Engineer: The target is a DUF2584 family protein from Bacillota, possibly a single domain of it. Its sequence is: MGMIIEFNWFMVVANENKILEEQENLFYTIKSEKRIYPIGFQIPLIVKEQGCIGMIKVLKTVINEKETRIYFNKTESFDMKSAVATHYYERYLDFKKREKEINP

The starting minibinder, 86 residues long, is: HFYNLRIPVDLKRIKEKYGAAAVEEVLEGLQEIVNLVAALNEVDESDPNKKAEAEKLKAQIKRKAKELEDKYGKDGLLEIDLGEIN

What is the site like?

Analyst: It is largely hydrophobic. The binder's first strand pairs with the backbone of target M3 and I5, and the preceding loop meets target F7, W9 and F95. Its second helix lies across target F7, W9, I36, P38 and F41. All structures and outcomes here are computed, not measured.

Engineer: In the first trial, does the binder attach better after A39N?

Analyst: No, it is predicted to attach less well. Alanine and asparagine both touch target F41 from the second helix, but a polar amide may suit that ring less. Binder L11 also loses target M3. The start remains the running best.

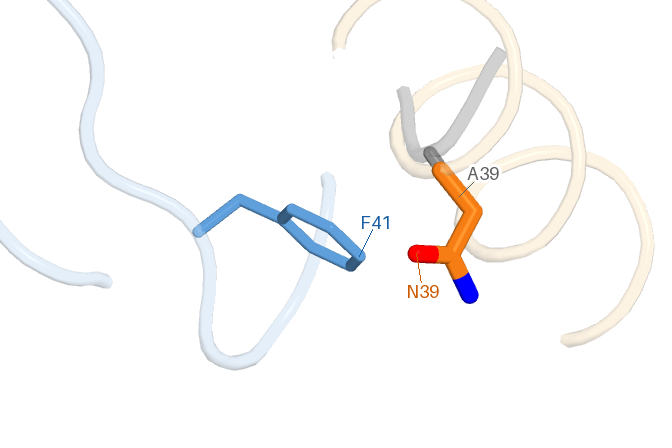
A39N beside target F41, with the old side chain gray, the new one orange and the target's residues blue. Dashes in these pictures mark polar contacts in a single prediction; the description keeps to bonds found in a majority of the models.

Engineer: Should I worry about what A38E+E42G does to binding?

Analyst: Yes, binding is predicted to worsen. In the second helix, E38 keeps alanine's contacts with target P38 and F41 and adds W9, while G42 gives up target F41. Binder L11 again loses target M3. A charge among rings or a helix-loosening glycine could be responsible.

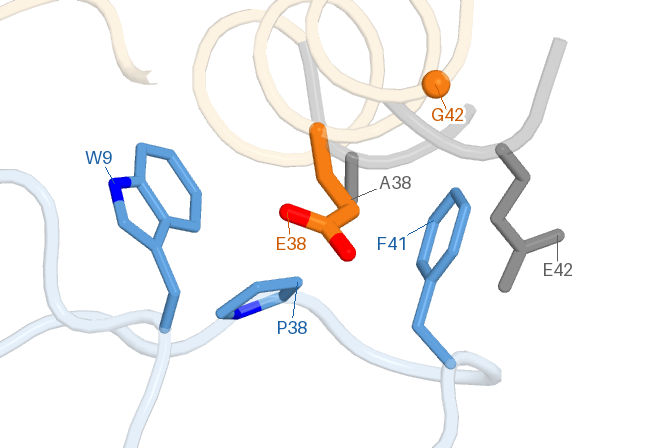
A38E+E42G with target W9, P38 and F41.

Engineer: Relative to the running best, would L27A+E42F raise or lower binding?

Analyst: Lower it, by prediction. Shortening binder L27, in the second helix, removes a glancing contact with target I36. F42 meets target F41 as the glutamate did, so its ring finds no new partner, and the binder's L11 contact with target M3 goes. Neither change can be blamed alone.

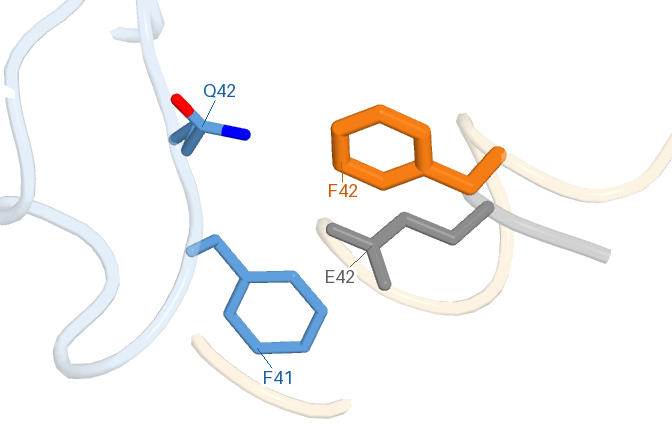
E42F with target F41 and Q42.

Engineer: Is L11K+L30V+Q31H something I'd regret ordering?

Analyst: Probably; predicted binding gets far worse. Originally L11, in the first helix, touches target M3 and K34. In the second, L30 touches target I5 and I36, and Q31 hydrogen-bonds to the backbone of target Y37. The variant cannot be placed reliably, so disruption of these contacts is only an inference.

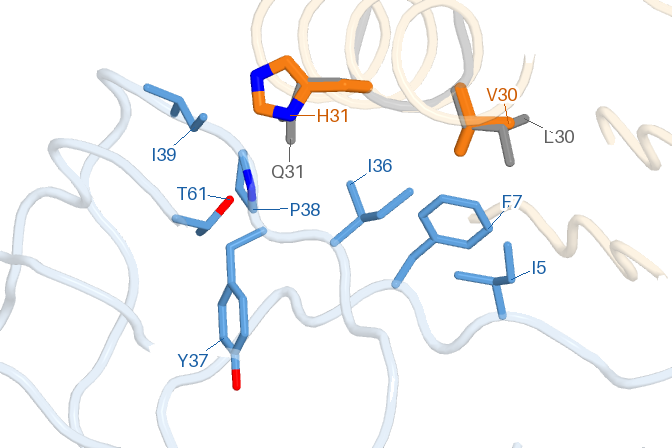
Q31H+L30V laid onto the earlier design's pose, near target I5, I36, Y37 and I39.

Engineer: Consider P8W+E42S. Does it raise, lower or preserve binding?

Analyst: It lowers predicted binding. On the binder's strand, P8 only grazes target M3 and I4, whereas tryptophan rests against both and G2. Binder D10 gains a hydrogen bond to the backbone of target M1. However, S42 scarcely reaches target F41 and binder L11 loses target M3, which may outweigh the gains.

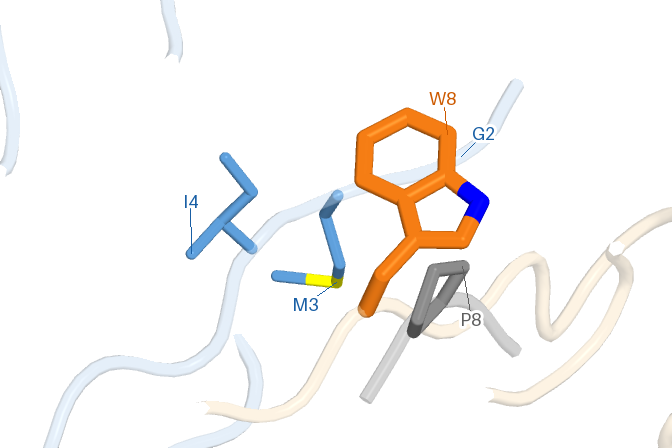
P8W with target G2, M3 and I4.

Engineer: Does the binder attach better after V9E+Q31F?

Analyst: No, it is expected to attach far less well, and no dependable bound arrangement emerges. Binder V9 pairs with the backbone of target M3 and leans on I5, probably a poor setting for a charge. Phenylalanine also lacks the amide that binder Q31 can offer the backbone of target Y37.

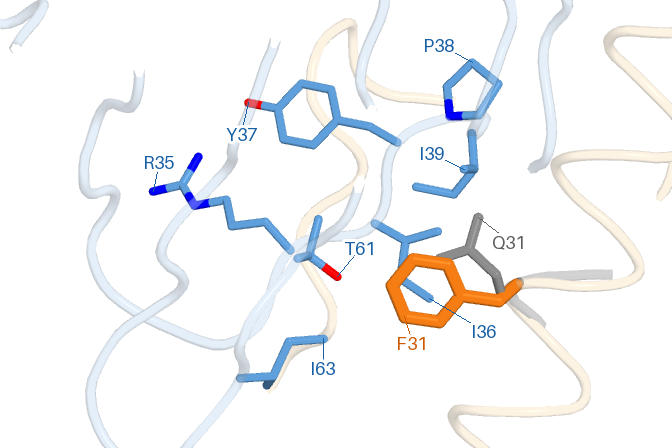
Q31F with target I36, Y37, P38 and I39.

Engineer: Should I worry about N35K+A38E+A39F?

Analyst: Yes, binding is predicted to worsen greatly. All three original helix residues sit against target F41, and N35 hydrogen-bonds to the backbone of target I39. Larger side chains may crowd this patch, but the variant's placement is too uncertain to tell.

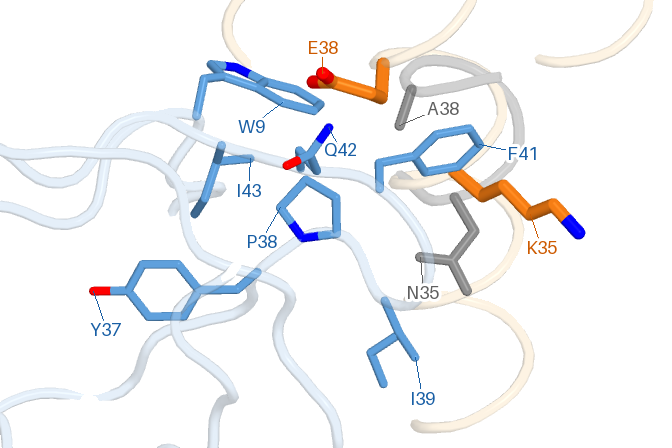
A38E+N35K with target W9, P38, I39 and F41.

Engineer: Would V34I+D75K be expected to raise or lower binding?

Analyst: Raise it, according to the prediction, and both changes enter the running best. In the second helix, I34 keeps valine's contacts with target F7, W9, I36 and P38 and adds Y37. Binder I33 now meets target F7 too. Loop position 75 has no lasting target contact either way, so fuller hydrophobic packing is the likelier cause, though V34I is not tested alone.

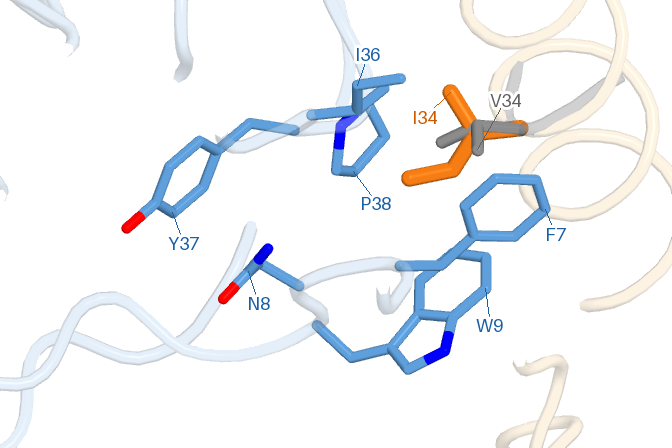
V34I among target F7, W9, I36, Y37 and P38.

Engineer: Would I regret ordering L5I+R6F+E42D?

Analyst: Probably; modelled binding gets worse. Isoleucine in the binder's loop keeps target F7 and adds W9, and D42 still touches target F41. On the strand, F6 meets target I102 but forfeits arginine's contact with target I4 and hydrogen bond to N103, a possible source of the decline.

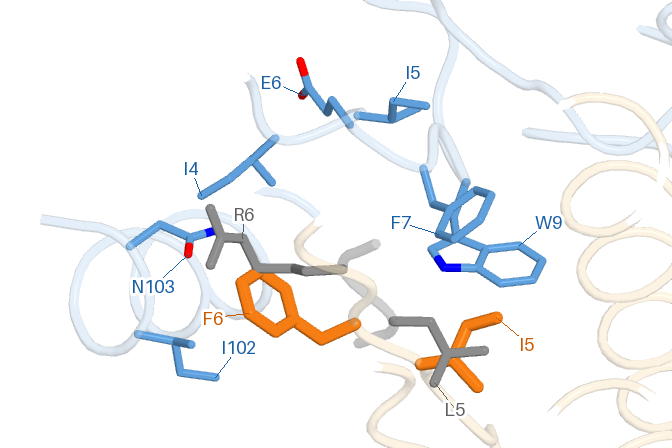
R6F+L5I with target I4, F7, W9, I102 and N103.

Engineer: Consider L30I+E42K. Does it raise, lower or preserve binding?

Analyst: It lowers computed binding sharply. Position 30 still touches target I36, and position 42 target F41. Binder A38 gains target P38, while binder I33 loses target F7. These small shifts don't explain so large a drop; branching near the helix backbone or the charge reversal might contribute.

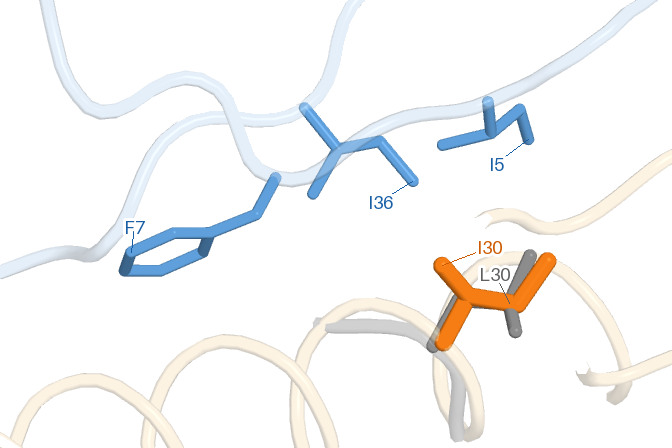
L30I with target I5, F7 and I36.

Engineer: After R6S+L27D, does the binder attach better?

Analyst: No, far less well in the prediction. S6 only brushes target I4 and loses arginine's hydrogen bond to target N103. D27 trades leucine's light contacts with target I5, K34 and I36 for a salt bridge to K34. Binder L11 gains target I5 and binder A38 gains target P38, apparently without compensating.

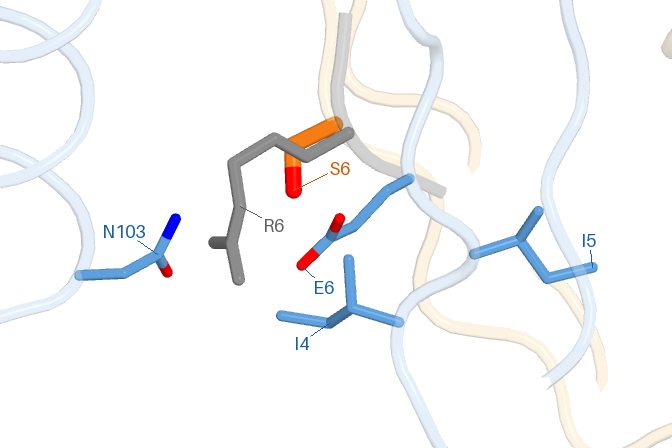
R6S with target I4 and N103.

Engineer: Is A38V+A39L any cause for worry?

Analyst: Yes, binding is predicted to be much worse. V38 adds target P38 to alanine's W9 and F41 contacts, and L39 stays on target F41, but binder E42 loses that ring. Even hydrophobic bulk may keep the helix from settling close here.

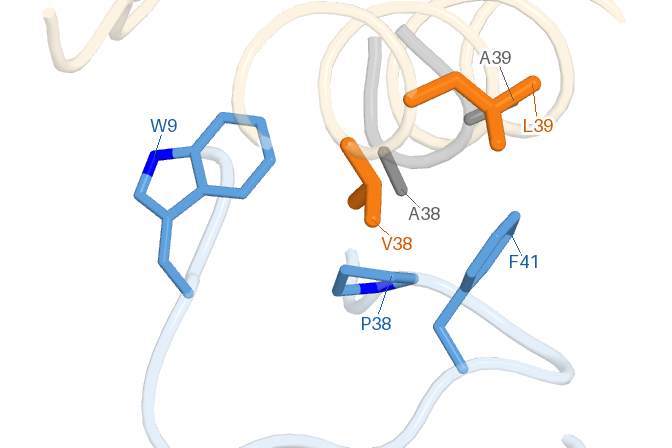
A38V+A39L with target W9, P38 and F41.

Engineer: Against the running best, would L5P raise or lower binding?

Analyst: It is expected to raise it, so L5P is carried forward. Proline touches target F7 as leucine did, and neighbouring binder N4 gains a hydrogen bond to target E99. Proline restricts the backbone, which may hold the loop in a suitable shape.

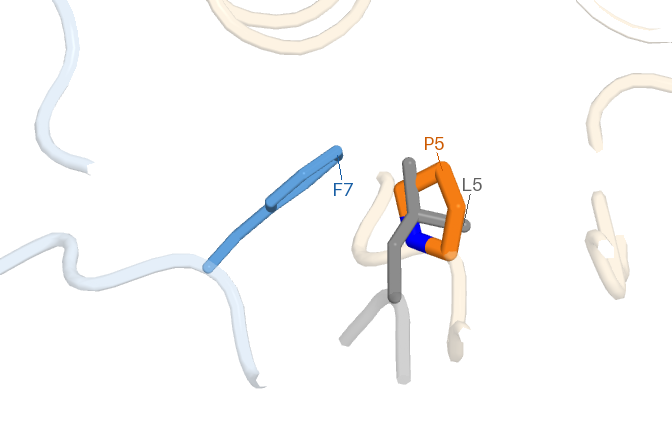
L5P beside target F7.

Engineer: Is P8K+V9I+L11W an order I'd regret?

Analyst: No, predicted binding improves, and all three join the running best. K8 lies against target I4, which proline only grazed. I9 retains the backbone pairing with target M3 and contact with I5, while W11 covers target I5 and K34, like leucine. Binder L27 gains target I63. The larger side chains may fit more snugly, but their contributions can't be separated.

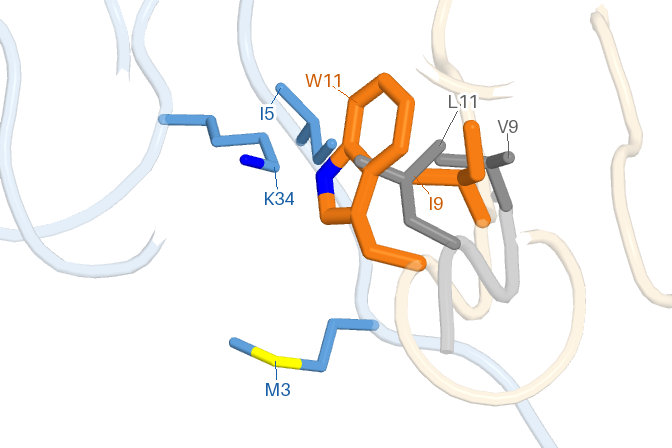
V9I+L11W with target M3, I5 and K34.

Engineer: Consider D10S. Does it raise, lower or preserve binding?

Analyst: It roughly preserves predicted binding and is not kept. In the loop after the binder's strand, aspartate skims target M1 and G2, whereas serine hydrogen-bonds to the backbone of M1. A bond to a potentially mobile chain end may be worth little.

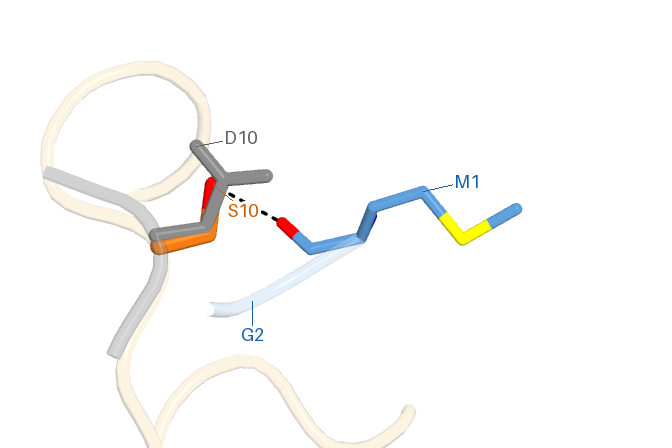
D10S with target M1 and G2.

Engineer: Does the binder attach better after F2L+W11Y+A38Y?

Analyst: No, it is predicted to attach far less well. Loop residue L2 retains target W9 and F95, but Y11 keeps only target K34, losing I5. Y38 adds target P38 and a hydrogen bond to the backbone of target Q42. Meanwhile binder A39 and E42 lose target F41, and binder L27 loses target I63. Tyrosine at 38 may wedge the helix away.

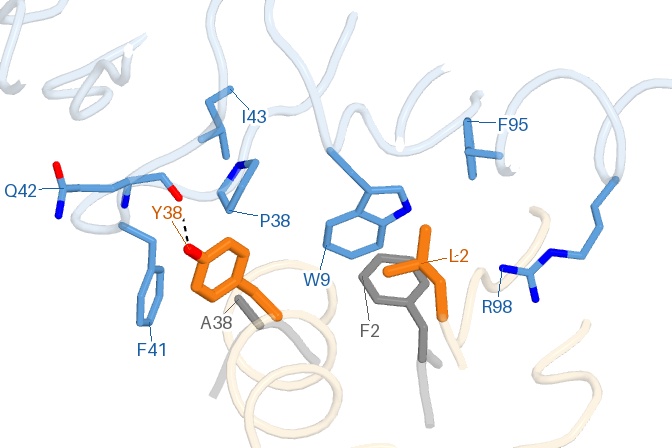
A38Y+F2L with target W9, P38, F41, Q42 and F95.

Engineer: Which design comes out best overall?

Analyst: The one carrying L5P+P8K+V9I+L11W+V34I+D75K. It is predicted to bind far better than the start, with a confidently modelled interface. Its sequence is: HFYNPRIKIDWKRIKEKYGAAAVEEVLEGLQEIINLVAALNEVDESDPNKKAEAEKLKAQIKRKAKELEDKYGKKGLLEIDLGEIN

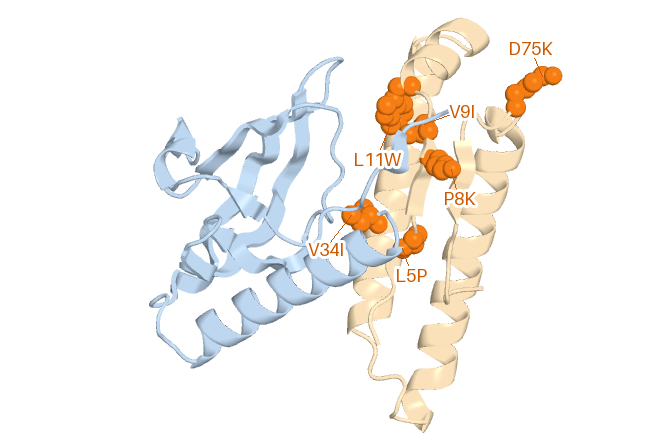
The final complex, with the target pale blue, the binder pale orange and side chains that differ from the start as orange spheres.

Engineer: What does this target want from a binder?

Analyst: The predictions favor a paired strand beside a close-fitting hydrophobic helix. Binder I7 and I9 bond to the backbone of target I5 and M3, with binder K8 against target I4 and a large hydrophobic side chain, W11, over target I5 and K34. In the binder's loop, proline is favored at 5, while N4 hydrogen-bonds to target W9 and E99. Binder K15 adds a salt bridge to target E65, though no trial tests it.

On the second helix, they favor isoleucine at 34 amid target F7, W9 and I36 to P38, leucine at 30, amides at 31 and 35 for the target's backbone, and small alanines at 38 and 39 against target F41.

They argue against bulk or charge at those alanines. Binder R6, L27 and E42 also look worth keeping, although their replacements always come with other changes. An added hydrogen bond or salt bridge does not by itself ensure better predicted binding, especially when existing contacts are lost.